The starting design is a 73-residue minibinder that lays several strands and loops against a thioesterase domain-containing protein from Mycolicibacterium mucogenicum. Every structure and binding effect described here is predicted by computation, not measured.

Target sequence (possibly one domain of the protein): MASSTLAIEVLQQRYDDAVTATNGLGIAARLLEFSPGRLTVTASLDRFVRPGGTIPGPVQVTLVDGLSWLLLVAHMPEGADAYTTDMSVQFLRAVPLGEVTATLVIERLGSSRAVVTTVIAPLQDPDHAIAHLVLGFALRGNRPSS

Starting binder: DDDDDDDDYFYVSVFIDKKGNISVAGFDDLDPGEDMKVEIDKDGNIYLIFEGERYPAKRNKFGVPVVVVPRRR

Modelled complex:
């Protein structure tokens, strides 16, 4: 059996567990596709809508941070971890009601550092990105200190 | 070499699609693909063959086989 299909179910479970563990900070997402260096998800940010009908842009960062972590550790040995060191975000359009997609790509995964880029777009309008994100990470394995 | 942070290793993830095609993913500065081969033994254990050495892959908690490859000269 191809490992990509089985891995997405396990990834989904691990992501759901991580969301639960953040005591309300995490954002639920449904994993659509997992392949070498790439993760595509859909999520609804509607629960964050404010009384004026807008969804705050920064919730997109929370979503992508968790998913970037998941994508990275999925490509690393058991016990490895990743810690966000920097974020760059361009908020291009208001967050719409309904589902959005996030397409995450590993741009770099070395032994100590990683970079993940993300494009967020409405599910029903994928050609009109609502945000572009670049997240940097420091990586930690189970190596003894030098 | 006084720091905990070193680049002596890189990771290679092994992906096998539904048709049995094998691909490897390494996202370091180098393209490892030309001299990398994957072997699967009769028990289903996965190995990366790289520069004349044989490295066992271990599945992480997501089921992805990952190989840690030394970056030594």
């Amino acid at each position: 059996m191809a490992s990509s299909t089985l891995a997405i179910e396990v990834l989904q479970q691990r992501y759901d567990d991580a969301v639960t563990a953040t005591n309300g900070l995490g954002i639920a997402a449904r994993l659509l596709e997992f392949s070498p260096g790439r993760l595509t998800v859909t999520a609804s940010l509607d629960r964050f809508v404010r009384p004026g009908g807008t969804i705050p842009g920064p919730v997109q960062v929370t979503l992508v941070d968790g998913l970037s972590w998941l994508l990275l550790v999925a490509h690393m040995p058991e016990g490895a971890d990743a810690y966000t060191t920097d974020m760059s975000v361009q908020f291009l359009r208001a967050v719409p009601l309904g589902e959005v997609t996030a397409t995450l790509v590993i741009e770099r995964l070395g032994s100590s550092r990683a970079v993940v880029t993300t494009v967020i777009a409405p599910l029903q309008d994928p050609d009109h990105a609502i945000a572009h994100l670049v997240l940097g990470f420091a990586l930690r394995g189970n190596r003894p200190s030098s | 070499d006084d720091d905990d942070d070193d680049d002596d290793y890189f990771y290679v993830s092994v992906f096998i699609d539904k048709k049995g095609n094998i691909s490897v993913a390494g996202f370091d500065d180098l393209d490892p693909g030309e001299d990398m081969k994957v072997e699967i033994d009769k028990d289903g254990n996965i190995y990366l063959i790289f520069e004349g050495e044989r490295y066992p892959a271990k599945r992480n908690k997501f089921g992805v086989p990952v190989v840690v490859v030394p970056r030594r000269r």

The binder's Y11, V66 and V68 gather around the target's M76–P77 loop, while its S13 and N60 hydrogen-bond to the target backbone at A74–M76. Binder F15 and F27 both meet target H75, and binder F62 rests against the helices carrying L11 and V73. This design is the first lead.

## Trial 1: D3S

Problem: D3, in the binder's acidic N-terminal tail, makes no lasting contact with the target. What does D3S do?

Solution: Predicted binding is unchanged. Serine also stays clear of the target, suggesting that this charge matters little.

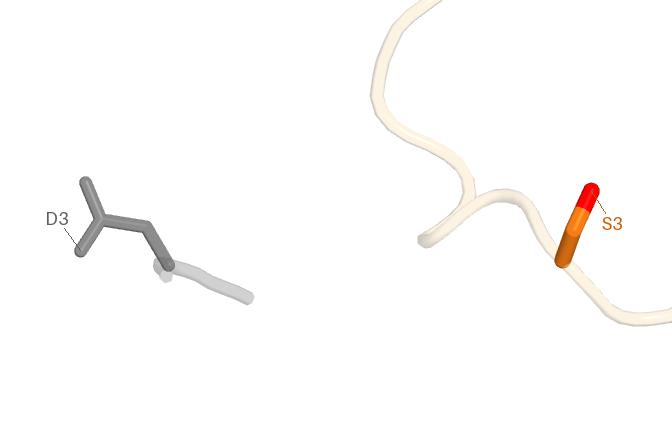
D3S, with no target residue near enough to draw; close-ups show the old side chain in gray, the new in orange and target residues in blue. These views use one predicted model apiece and draw its polar contacts as dashes; the discussion ignores those that don't recur across predictions.

## Trial 2: D4P and N60D

Problem: Binder D4 is free of the target, while strand residue N60 hydrogen-bonds to the backbone of target A74 and M76 and lies against E78. How do D4P and N60D fare together?

Solution: Computed binding goes down sharply, and no reliable pose emerges. Aspartate lacks asparagine's hydrogen-bond donor and would put negative charge near E78. That is a plausible cause, though the proline may contribute.

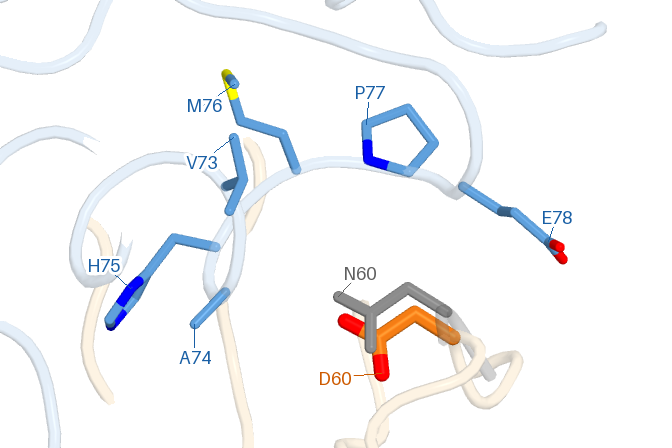
N60D beside target residues V73 through E78.

## Trial 3: D3P

Problem: What happens when D3P stiffens the binder's tail at the unengaged D3?

Solution: The variant scores level with the current lead. Proline finds no stable partner, so flexibility here seems unimportant.

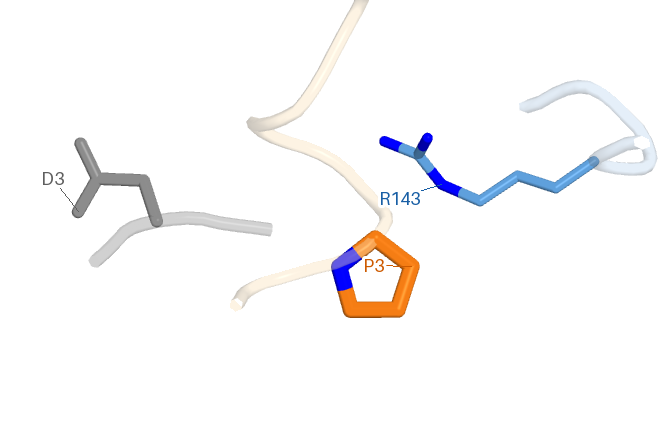
D3P with target R143.

## Trial 4: F62Y

Problem: Binder loop residue F62 nestles against target V10, L11, R14, L70, V73 and A74. What is the effect of the hydroxyl added by F62Y?

Solution: Predicted binding stays about the same. Tyrosine keeps these neighbors except V10, so the shared aromatic ring probably does the work on this largely hydrophobic patch.

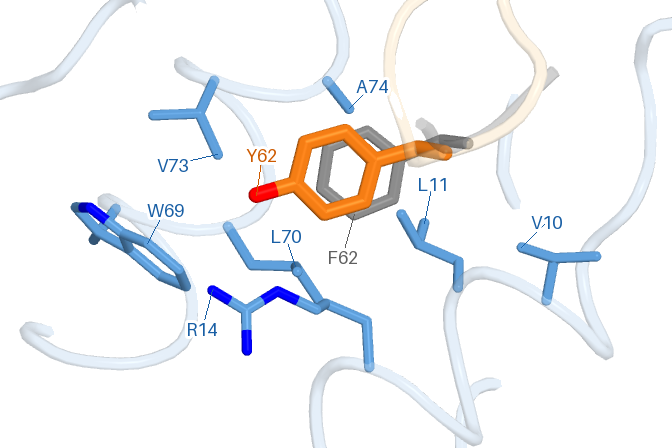
F62Y among target V10, L11, R14, W69, L70, V73 and A74.

## Trial 5: K58V and F62Y

Problem: Binder K58 sits on a strand without engaging the target, and F62 covers the helical patch. What if K58V accompanies F62Y?

Solution: Computed binding holds steady. V58 makes no contact, and Y62 sits as in the previous trial.

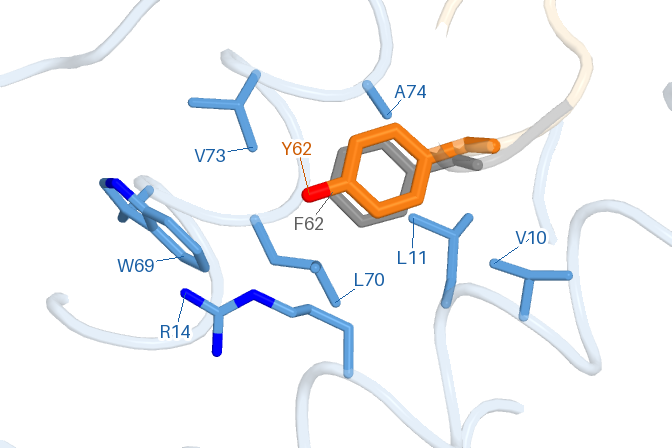
F62Y near target V10, L11, R14, L70, V73 and A74.

## Trial 6: V14I

Problem: V14, on the binder's first strand, has no regular target partner. Does the larger side chain of V14I matter?

Solution: It scores alongside the current lead. I14 hydrogen-bonds to target T5, but through its backbone, which makes no direct use of the added carbon.

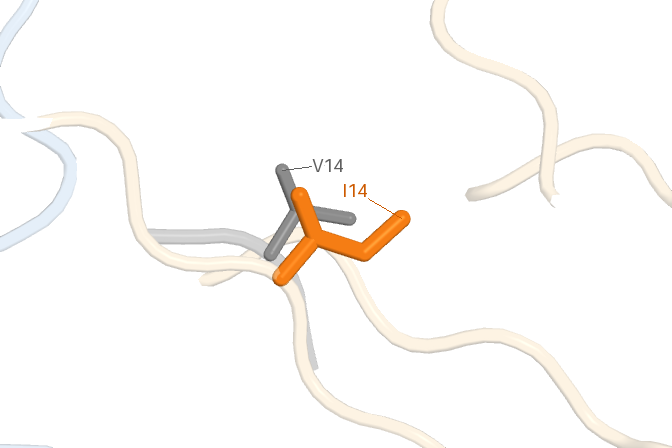
V14I, with no target residue in drawing range.

## Trial 7: D3N

Problem: D3N removes the charge of the binder's contact-free D3 while keeping its shape. How does it compare?

Solution: Predicted binding is again unchanged. Like serine and proline, asparagine stays off the target.

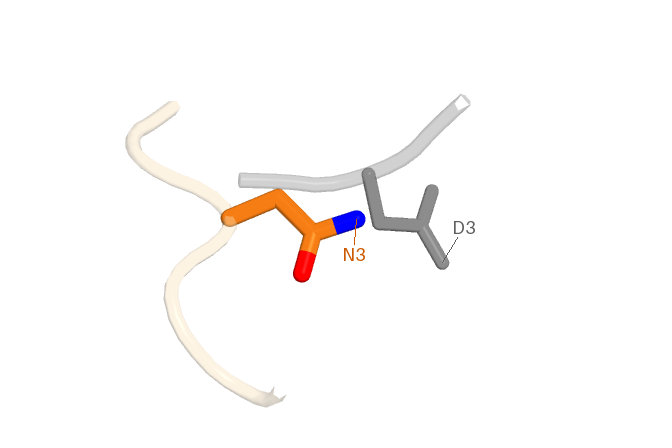
D3N, with no target residue close enough to show.

## Trial 8: K61E

Problem: Binder loop residue K61 leans on target R14, and its backbone hydrogen-bonds to E78. What follows from reversing its charge with K61E?

Solution: Predicted binding is improved, and K61E is carried into a new lead. E61 forms a salt bridge with R14, probably replacing repulsion between like charges with attraction. Binder F27 also gains contact with target R108, and binder N60 with P77.

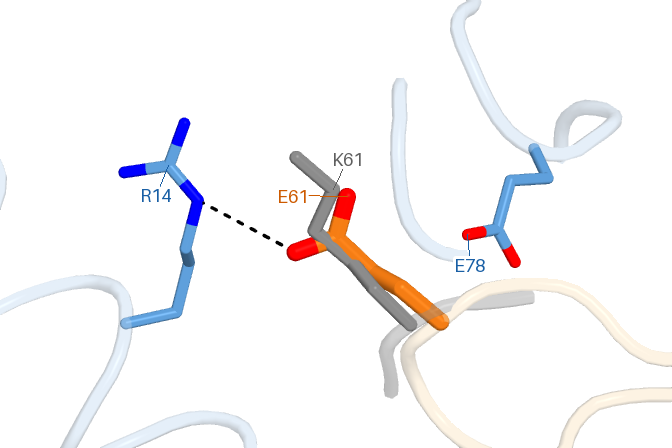
K61E with target R14 and E78.

## Trial 9: D5N and I40Q

Problem: The binder's tail residue D5 has no steady partner, while its strand residue I40 touches target A2. What do D5N and I40Q do?

Solution: The pair scores about even with the current lead. N5 only grazes target S111, and Q40 lets go of A2, suggesting that this peripheral contact is dispensable.

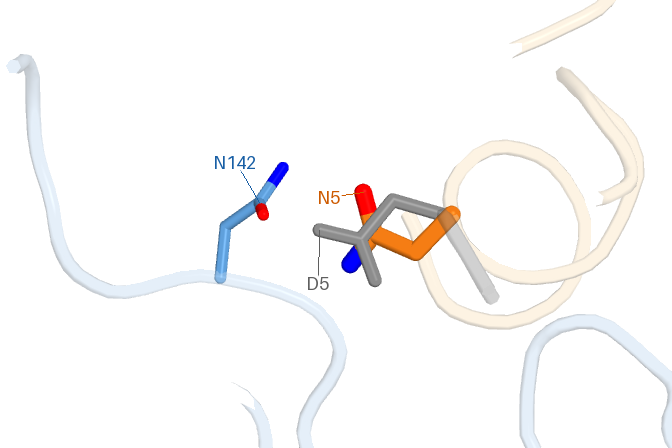
D5N with target N142.

## Trial 10: P65G

Problem: Binder P65 lies in a strand and rests on target T5. How does the design respond to P65G?

Solution: It scores far below the current lead, with no dependable pose. Glycine removes both the ring's packing surface and its restraint on the backbone, which may loosen the strand carrying the binder's interface residues V64 and V66.

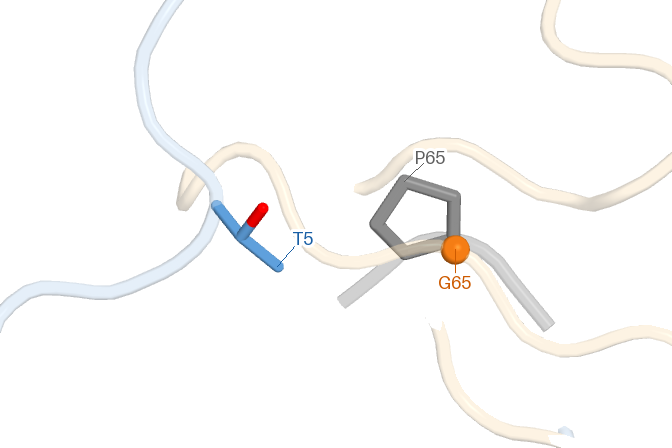
P65G beside target T5.

## Trial 11: D6Q and F15V

Problem: Binder D6 hydrogen-bonds through its backbone to target S111 and touches S112. Binder F15 presses on F34, P36 and H75. What comes of D6Q with F15V?

Solution: Predicted binding is reduced. Q6 disengages, V15 reaches only P36, and the hydrogen bond from binder S13 to H75 disappears. Valine may be too small to fill the ring's place, but the two changes cannot be separated.

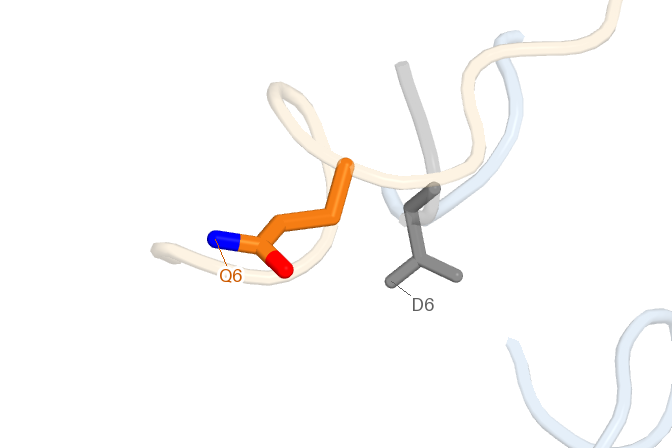
D6Q, with no target residue near enough to draw.

## Trial 12: F27Y

Problem: Binder loop residue F27 contacts target G37, H75, I106, R108 and L109, and pairs its backbone with that of L109. What does F27Y do here?

Solution: Computed binding is essentially unchanged, although Y27 holds no steady target contact. The contacts do not explain why this loss costs so little.

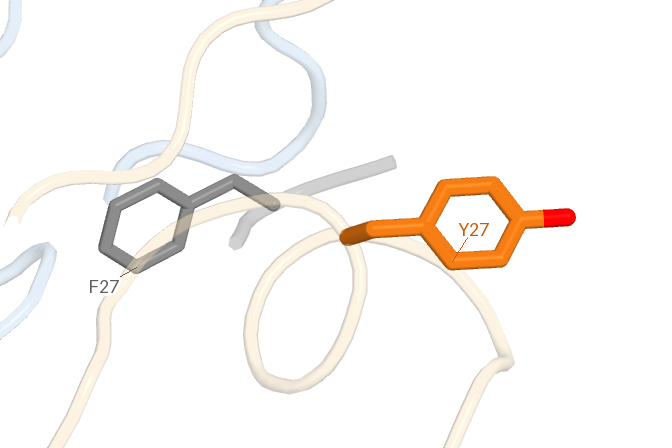
F27Y, with no target residue in drawing range.

## Trial 13: F15L and N60D

Problem: Binder F15 meets target F34, P36 and H75, while binder N60 bonds to the A74 and M76 backbone beside P77 and E78. How do F15L and N60D compare with the current lead?

Solution: They score far below it, and the pose becomes uncertain. N60D is shared with the similar drop in trial 2, making it the likelier cause, though it is not tested alone.

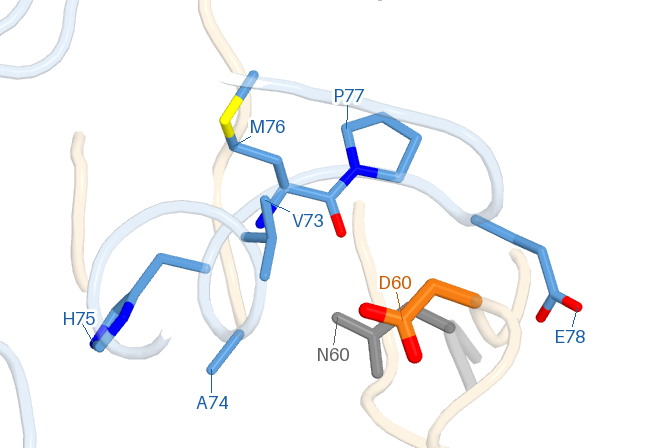
N60D alongside target V73, A74, H75, M76, P77 and E78.

## Trial 14: S13Q

Problem: S13, on the binder's first strand, hydrogen-bonds to the backbone of target H75. What happens when S13Q lengthens the side chain?

Solution: Computed binding goes up, and S13Q joins K61E in the current lead. Glutamine keeps the hydrogen bond and also lies against H75. That added packing probably outweighs the loss of binder F27's contact with R108 and binder N60's with P77.

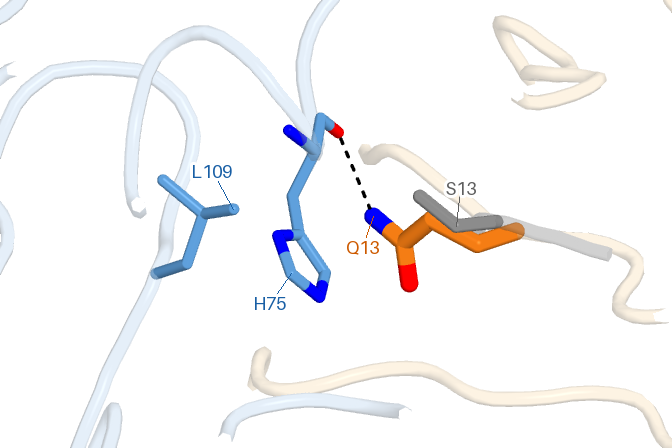
S13Q with target H75 and L109.

## Trial 15: N60S

Problem: Binder N60 links the backbone of target A74 and M76 and touches E78. What does the shorter polar side chain of N60S do?

Solution: Predicted binding is greatly reduced. Serine bonds to and rests on A74 but loses M76, and new contacts elsewhere do not compensate. It seems too short to span the backbone groups that asparagine joins.

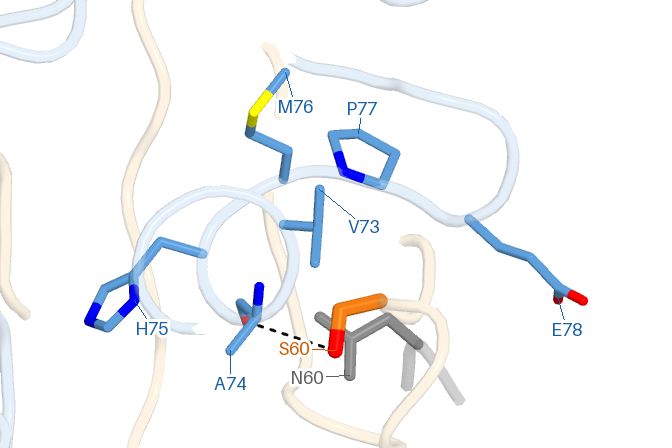
N60S beside target residues V73 through E78.

## Trial 16: D28K

Problem: Binder loop residue D28 only brushes target R108, L109, G110 and S111. What is the effect of D28K?

Solution: Computed binding goes down steeply. K28 makes no lasting contact, and neighboring F27 loses its backbone pairing with target L109. Repulsion from R108 may displace the loop, and a new salt bridge from binder D7 to that arginine does not make up for it.

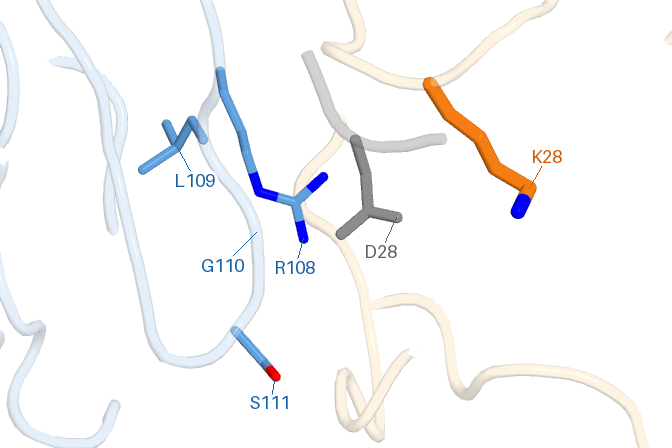
D28K with target R108, L109, G110 and S111.

## Trial 17: N60E

Problem: N60E puts a longer, acidic side chain where the binder's asparagine bonds to target A74 and M76, next to E78. How does it fare?

Solution: It scores far below the current lead and yields no trustworthy pose. Like aspartate, glutamate cannot donate a side-chain hydrogen bond and may be repelled by E78. Together with the serine result, this suggests that the site needs both a donor and the right reach.

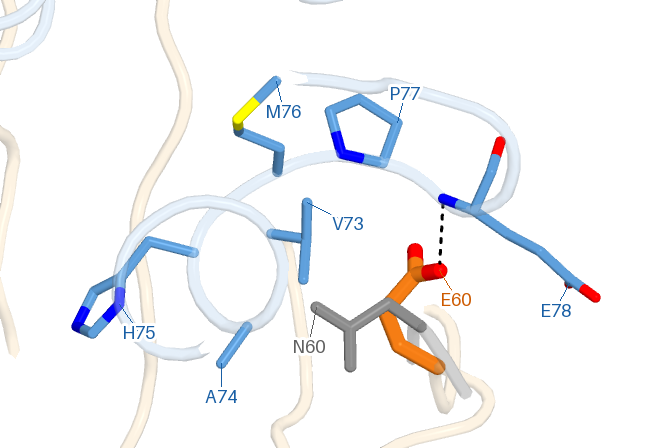
N60E near target residues V73 through E78.

## Trial 18: S23E and F62Y

Problem: Binder strand residue S23 has no steady contact, while F62 sits on target L11, R14, L70, V73 and A74. What do S23E and F62Y do together?

Solution: The pair scores above the current lead, and both changes are kept. E23 settles against target P36, and Y62 retains the patch apart from L70. Binder E61 trades its R14 salt bridge for packing on E78 and a hydrogen bond to the G79 backbone. F62Y made no clear difference earlier, which hints at S23E, but the lead has since changed and S23E is not tested alone.

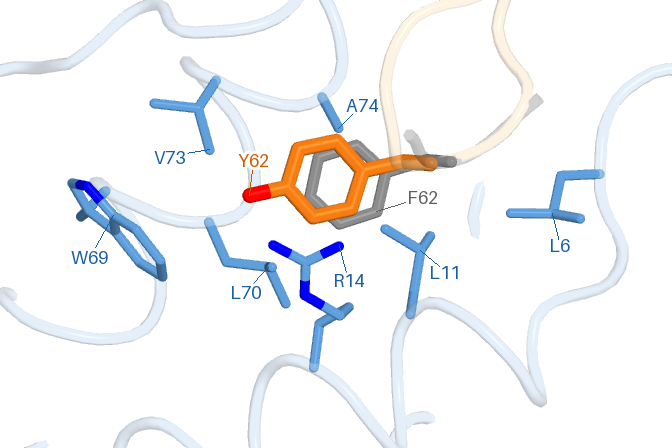
F62Y among target L6, L11, R14, W69, L70, V73 and A74.

## Trial 19: F27Y

Problem: In the current lead, binder F27 contacts target P36, G37, H75, I106 and L109, with backbone pairing to L109. What does F27Y do in this setting?

Solution: Predicted binding is reduced. Y27 keeps most of these contacts, reaches R108 and hydrogen-bonds to the backbone of P36 and G37. Burying the hydroxyl may cost more than those bonds return, but given the neutral result in trial 12, any penalty seems to depend on the surrounding design.

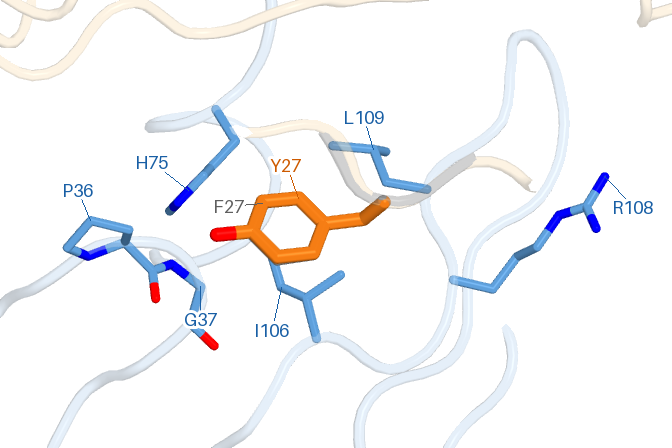
F27Y with target P36, G37, H75, I106, R108 and L109.

## The final design

The best design overall, from trial 18, carries S13Q, S23E, K61E and F62Y. It scores far above the starting design, and its interface is predicted with confidence.

Final binder: DDDDDDDDYFYVQVFIDKKGNIEVAGFDDLDPGEDMKVEIDKDGNIYLIFEGERYPAKRNEYGVPVVVVPRRR

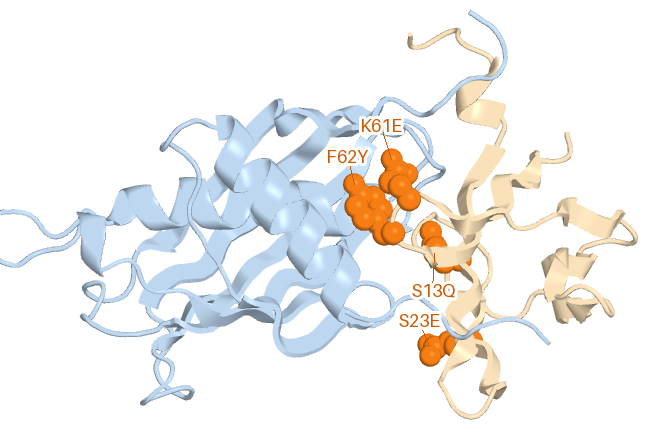
The final complex, with the target in pale blue, the binder in pale orange and the changed side chains as orange spheres.

## What this target wants

The predictions favor a binder that grips the target's A74–E78 stretch. They prefer asparagine at binder position 60 for the backbone hydrogen bonds, and glutamine over serine at 13 to bond to and pack on H75. Binder Y11 and V66 cover M76 and P77 in both the first and final models, though neither is varied.

Around that center, the models favor keeping phenylalanine at binder positions 15 and 27, with either phenylalanine or tyrosine at 62 on the helical patch. Acidic residues suit 61, near target R14, and 28, near R108. Glutamate at 23 is supported only together with F62Y. Position 3 in the tail tolerates every change tried.

The predictions argue against serine or an acid at 60, lysine at 28 and glycine in place of P65. More tentatively, they disfavor a smaller side chain at 15 and tyrosine at 27.